A binder for this site on the HD domain-containing protein from Nesterenkonia faced a problem of mixed chemistry. The surface was a patch of helical alanines, leucines and other nonpolar residues, bordered by several acids and an arginine. Covering it meant shielding hydrocarbon from water while accommodating charges of both signs.

The target sequence was: MGRNEHPEPLPESEAAADLIAQLAHRDQVDKSGKPYIDHPRRVAAIVRANGYDRRYSTVALLHDVVEDTEVTQDDLRAVFGAAISDAVDHLTRREGEPSEDYYARVLLSDLSLVVKHADIMDNTSPRRLAALDLVTQERLSAKYNNAITQLGGPLLPARD

The starting design, a 70-residue minibinder, was: RRRRADELDDLEQLRELVRRMNPKIAVFVLKIFRRILSNSPGSDRYPDDIAEIDRMIERYLREALDEDAR

Backbone model:
Amino acid sequence: MGRNEHPEPLPESEAAADLIAQLAHRDQVDKSGKPYIDHPRRVAAIVRANGYDRRYSTVALLHDVVEDTEVTQDDLRAVFGAAISDAVDHLTRREGEPSEDYYARVLLSDLSLVVKHADIMDNTSPRRLAALDLVTQERLSAKYNNAITQLGGPLLPARD
Amino acid sequence: RRRRADELDDLEQLRELVRRMNPKIAVFVLKIFRRILSNSPGSDRYPDDIAEIDRMIERYLREALDEDAR
């Protein structure tokens, strides 16, 4: 209870997160040339399918907007409150930051921890990895296995 | 063309969404949307959308101030 000071957000707040992310990411594509917004939406779906409430899917929808776009932490705090904006901040890499420090920050709240596991799950789906050359597949798999270890081991069940 | 149609859909979604929100929060959402749209390539081609967002900001800001005065 003390780690999360805010109640579950209203459905309108999650809808606002989706719309802000859609607009902010609108010109961004992934490595396959598909709309980038599909990634945060899949991450949100993963956390909801695993029984996490709208706090988690709201953070999932927003988790890259500060890193990739002009949306700021102050913007998120004003709309979504401190718990959600702080979790997005935990998930936002800082220039020159060692990966160990980043993962230690992700561990600071359940919101950022769960969303990061779902983020890794989406990034490592077998279908997405199989679309890459074998050297890249092995490098990314090793990278994300190490990330899971630093986050305290698997939290979400494996995907198909 | 697809960009213009997408922006119209986004504005309609925005209008419906903020109608259901606390007016103070609605103002912040509208301001974020306005800034992102203003910074988009080709934003000079959609002055009517920006004007509509500005009208919504004025409306919800007035409603938020009225609620604070109670």

Every structure and outcome here was computed by prediction, and none was measured in a laboratory.

At the start, the binder's first helix lay along target E12, A15, A16, L19 and Q22. Its second helix covered target I20, L23, A24, A78 and V79 and reached the acids E70 and D75. The starting design served as the current lead, which only a higher-ranking variant could replace.

Trial 1 changed F to L at position 28, V to N at 29 and F to L at 33, and ranked far lower. In the second helix, binder L28 still met target A78, but N29 only grazed V79, and L33 touched I20 and L23 without reaching L19. Thinner nonpolar coverage was a plausible cause.

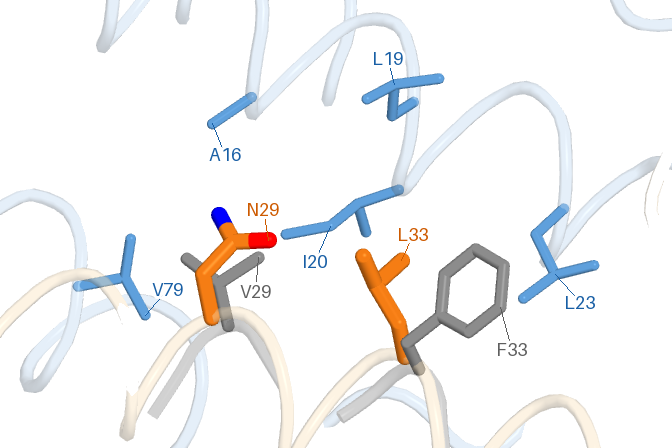
F to L at 33 and V to N at 29 near target L19, I20, L23 and V79, with old side chains gray, new ones orange and target residues blue. Here and below, any dashes link polar atoms that lie close in one sampled model; a bond that most other predictions lack is treated as absent in the text.

Trial 2 combined D to E at position 10, R to Y at 20 and I to M at 32. The ranking fell steeply. Binder Y20 lost the arginine's contact with target E12, yet E10 kept the hydrogen bond to Q22 while adding L19 and L23, and M32 added V71. The contacts did not readily explain so large a fall.

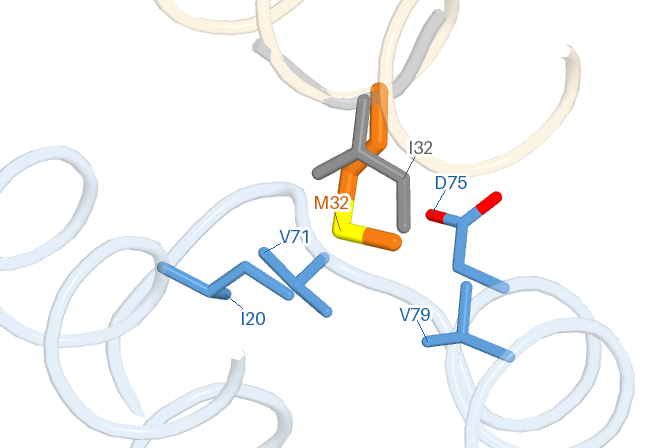
I to M at 32, with target I20, V71, D75 and V79.

Trial 3, Q to K at position 13 and R to K at 35, ranked about level with the current lead. Binder K13 still rested on target L19. K35 preserved the salt bridge to D75 and leaned against E70, while binder N39 lost its hydrogen bond to that acid. Either cation seemed able to serve D75.

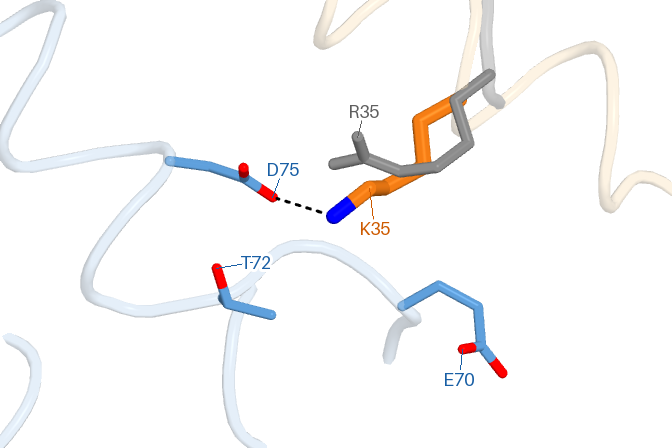
R to K at 35, with target E70, T72 and D75.

Trial 4 brought I to W at position 32, I to Y at 36 and P to K at 41, and ranked much lower. The binder could not be placed reliably. Its isoleucines had fitted against target I20, L23 and A24, where large rings may have lacked room; its loop proline had only brushed D27.

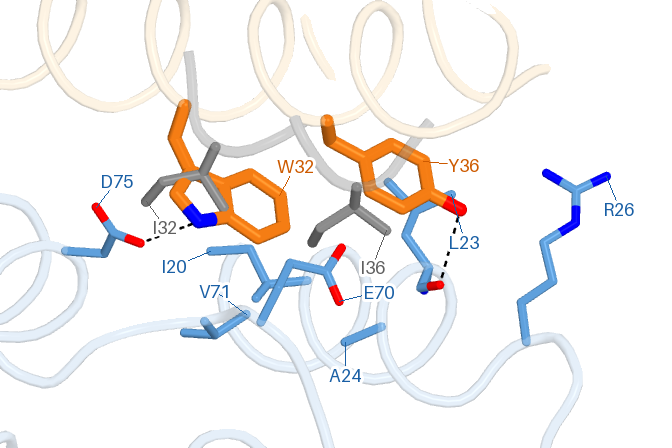
I to Y at 36 and I to W at 32, with target I20, L23, A24 and V71.

Trial 5 paired D to I at position 10 with R to K at 35. It ranked higher and became the current lead. Binder I10 gave up the hydrogen bond to target Q22, barely reaching it, while K35 held D75 and touched E70. Binder L17 gained target L19, and I32 and I36 gained V71. Since the lysine had brought no gain in trial 3, the isoleucine was the likelier contributor, perhaps by removing an acid from the nonpolar patch's edge.

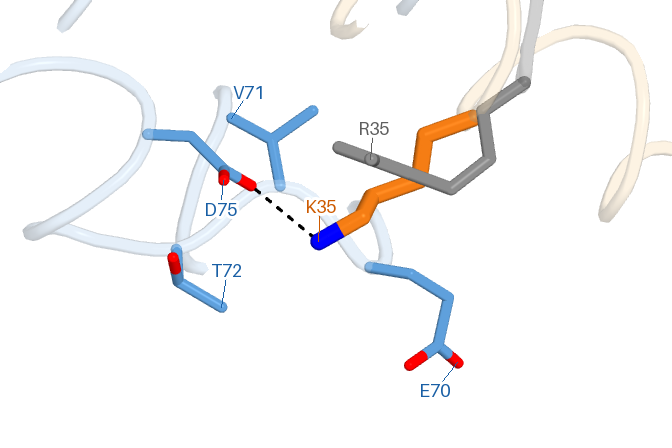
R to K at 35, with target E70, V71 and D75.

In trial 6, G to D at position 42 and L to G at 61 left the ranking essentially unchanged. In the binder's loop, D42 gained a salt bridge to target R26 but also approached D27, so attraction and repulsion may have cancelled. Position 61, in the third helix, stayed off the target.

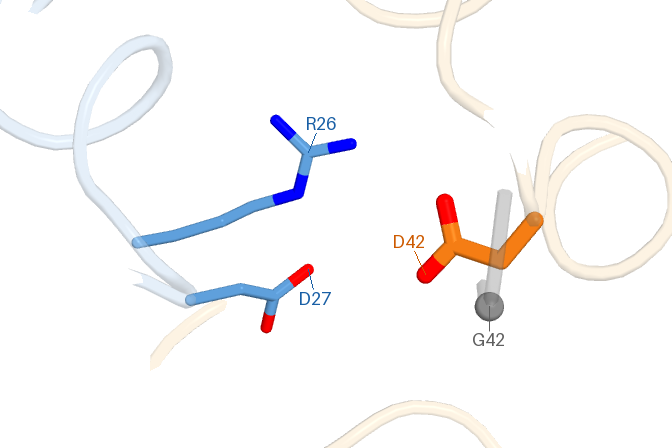
G to D at 42, with target R26 and D27.

Trial 7 substituted F to M at position 33 and Y to E at 46, and ranked about the same. Binder M33 covered target L19, I20 and L23 as the ring had, suggesting that a flexible nonpolar chain sufficed. E46 lost only a faint contact with R26.

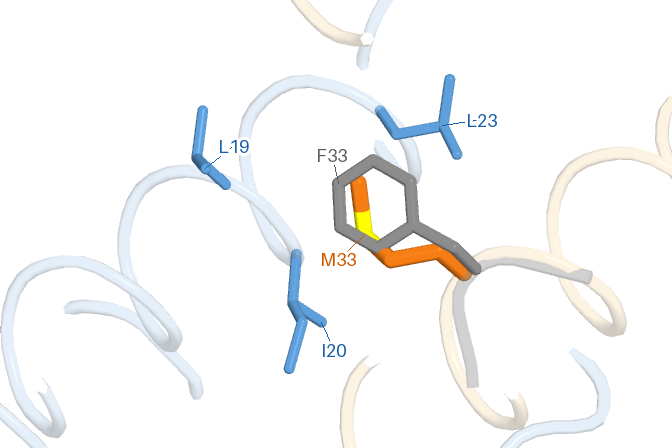
F to M at 33, with target L19, I20 and L23.

Trial 8, R to E at position 19 and F to D at 28, also drew level. Binder position 19 had no lasting target contact either way, and D28 still touched target A78, although binder I25 left V79. The ring at 28 appeared dispensable.

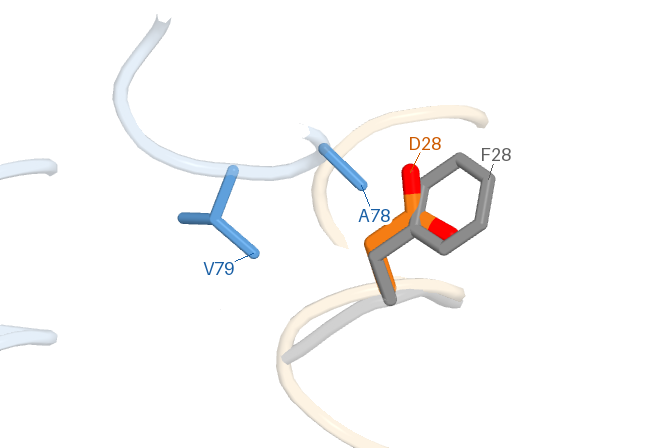
F to D at 28, with target A78 and V79.

Trial 9 changed D to R at position 6, E to R at 12 and S to V at 38. This variant ranked higher and took over as the current lead. Binder R6 made a new hydrogen bond to the backbone of target R26, and binder I10 settled against L23. Positions 12 and 38 remained out of contact. The new bond may have helped, as may trading acids for bases opposite an acidic target, but no substitution was isolated.

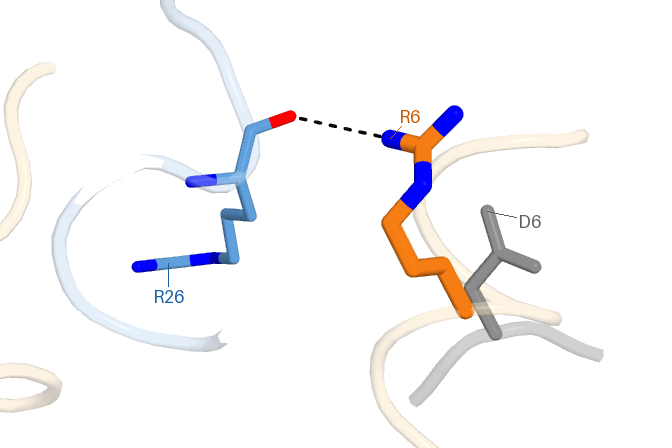
D to R at 6, with target R26.

Trial 10 introduced R to K at position 3 and F to M at 28, with no real shift in rank. Binder K3 lost the arginine's salt bridge to target D27 but also escaped the like charge of R26, possibly an even trade. M28 kept the contact with A78.

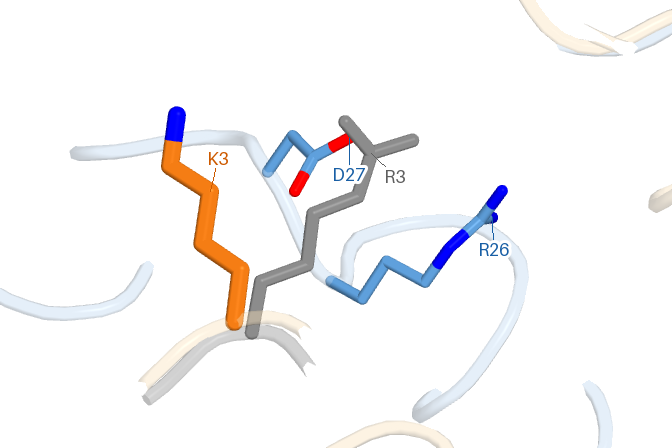
R to K at 3, with target R26 and D27.

Trial 11 made three substitutions, I to V at position 10, R to A at 20 and K to R at 35, and ranked far lower. Binder V10 no longer reached target L23, A20 lost a marginal touch on E12, and R35 kept D75 but left E70. Binder I32 also lost V71. Several small losses of coverage may have added up.

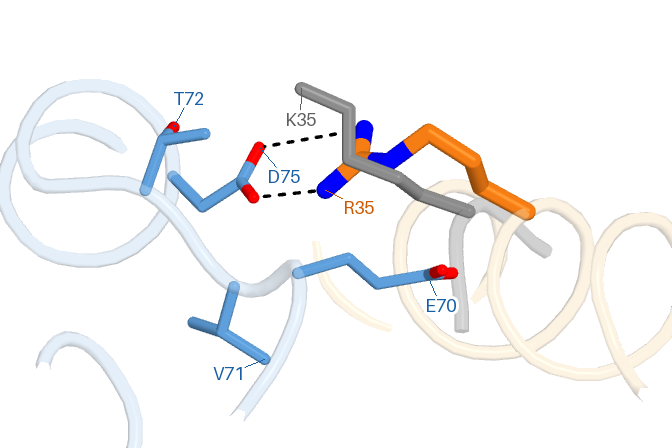
K to R at 35, with target E70, V71 and D75.

Trial 12 took E to A at position 7, I to M at 10 and N to H at 39. It ranked lower. Binder A7 forfeited a salt bridge to target R26, and binder Y46 lost its hydrogen bond to the same arginine. M10 spread onto L19 and R26, while H39 stayed against E70. The wider contact apparently did not repay the polar losses.

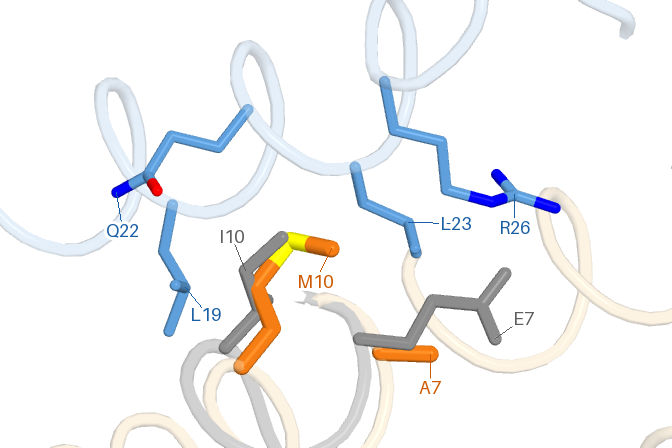
I to M at 10 and E to A at 7, with target L19, Q22, L23 and R26.

With I to H at position 10 and L to P at 17, trial 13 dropped far below the current lead. Binder H10 left target Q22 and L23 for R26. L17 had spanned E12, A15, A16 and L19, whereas P17 retained only L19. Proline, lacking a backbone amide hydrogen, may also have distorted the first helix.

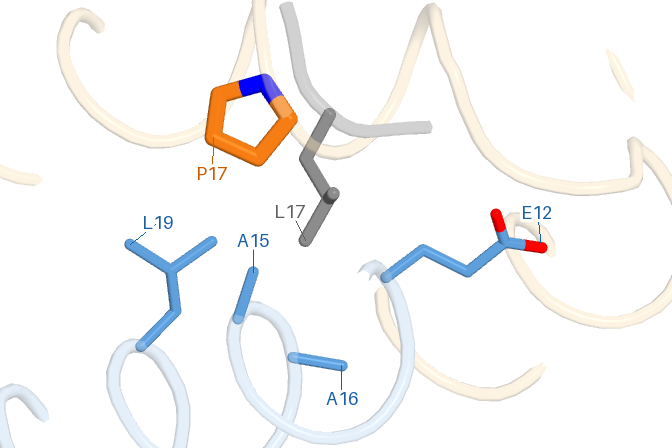
L to P at 17, with target E12, A15, A16 and L19.

Trial 14 changed M to Q at position 21, K to V at 35 and I to V at 36, and the ranking sank sharply. Binder Q21, in a loop, lost target E12; V35 could not pair with D75; and the shorter V36 kept L23 and A24 but missed V71. Any of these losses could have mattered.

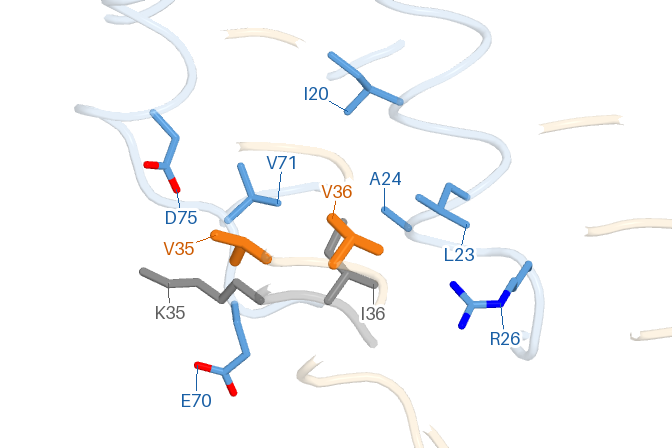
I to V at 36 and K to V at 35, with target L23, A24, V71 and D75.

Trial 15, L to R at position 14 and F to Y at 33, ranked far lower. Binder L14 had only skimmed target L19. R14 gained a salt bridge to D18 and a hydrogen bond to Q22, but approached target R41. Binder Y33 lost I20. Repulsion, or a hydroxyl brought into the nonpolar patch, may have outweighed the new bonds.

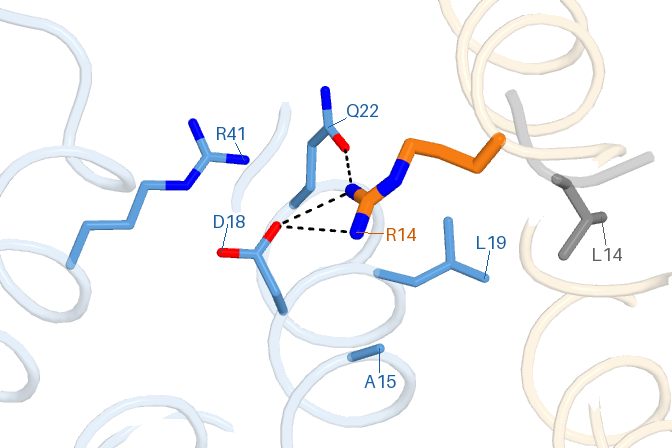
L to R at 14, with the old binder laid onto the new pose, near target D18, L19, Q22 and R41.

For trial 16, R to Q at position 3 and V to Q at 29, the rank held roughly steady. Binder Q3 withdrew from target R26 and D27. Q29 left V79 but lay against A16 and I20 and hydrogen-bonded to the A16 backbone. Unlike the shorter asparagine of trial 1, this amide found a partner, which may explain its tolerance.

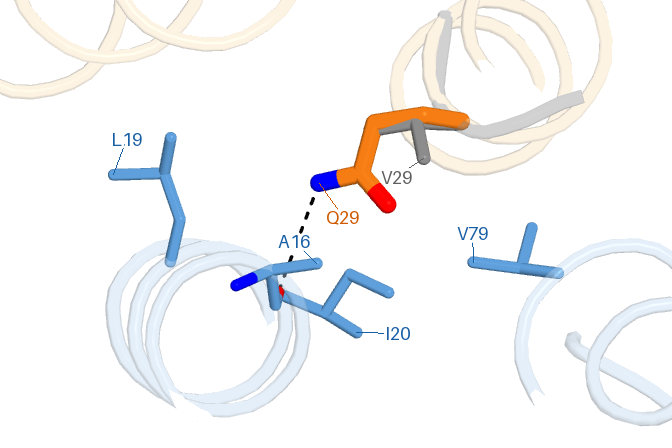
V to Q at 29, with target A16, I20 and V79.

Trial 17 combined L to K at position 17 with I to L at 36 and ranked lower. Binder K17 kept target A15 and L19 but lost E12 and A16. L36 retained the isoleucine's partners and added T69, so the contacts pointed more toward the lysine, though they could not settle it.

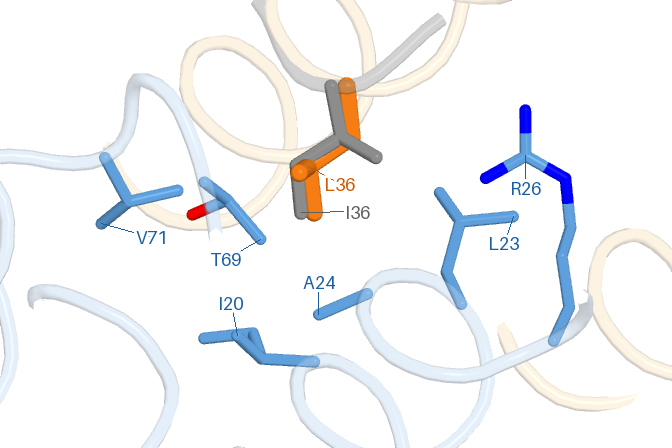
I to L at 36, with target L23, A24, T69 and V71.

Trial 18 changed L to Y at position 17, I to H at 32 and I to Q at 36. It ranked far lower, and no dependable arrangement of the complex emerged. All three aliphatic binder residues had covered the target's nonpolar patch, which bulkier or more polar replacements probably suited poorly.

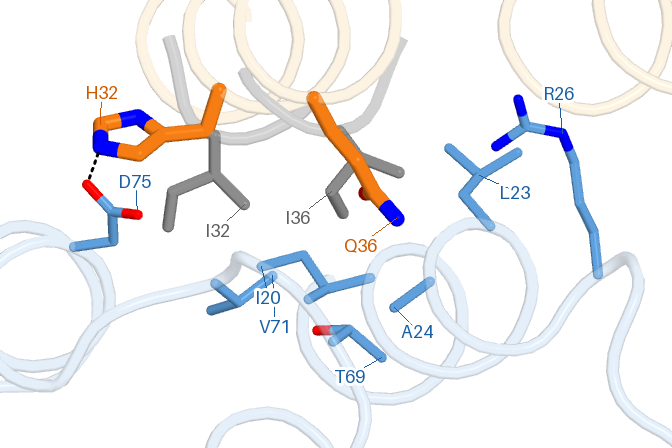
I to Q at 36 and I to H at 32, with target I20, L23, A24 and V71.

The best design overall came from trial 9, carrying R6, I10, R12, K35 and V38 as its substitutions. It ranked far higher than the start, with a confidently predicted interface.

Its sequence was: RRRRARELDILRQLRELVRRMNPKIAVFVLKIFRKILVNSPGSDRYPDDIAEIDRMIERYLREALDEDAR

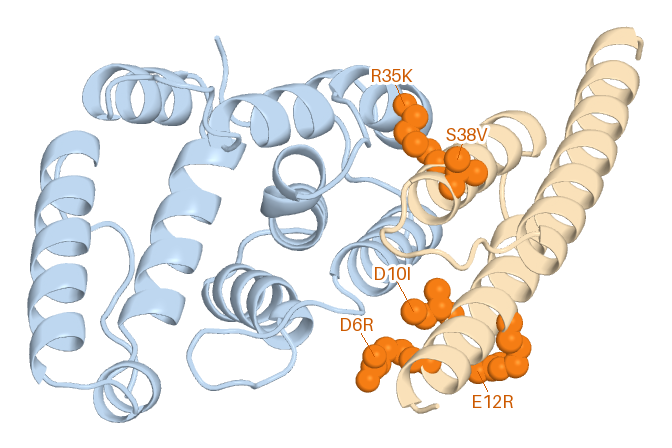
The whole final complex, target pale blue and binder pale orange, with side chains that differ from the start as orange spheres.

The predictions favored a nonpolar center: binder L17 across target A15, A16 and L19, I32 and I36 over I20, L23, A24 and V71, and phenylalanine or methionine at 33. At the margins, they favored binder I10 beside target Q22 and L23, a cation at 35 for D75, and R6 and E7 engaging R26. Binder positions 3 and 28 were permissive, and 29 accepted valine or glutamine.

Although grouped substitutions left individual blame uncertain, the predictions argued against large rings or polar groups at binder positions 32 and 36, shortening 10 or 36, replacing L17, and pairing arginine at 14 with tyrosine at 33. Added salt bridges brought no evident gain where the new charge also sat beside one of its own sign.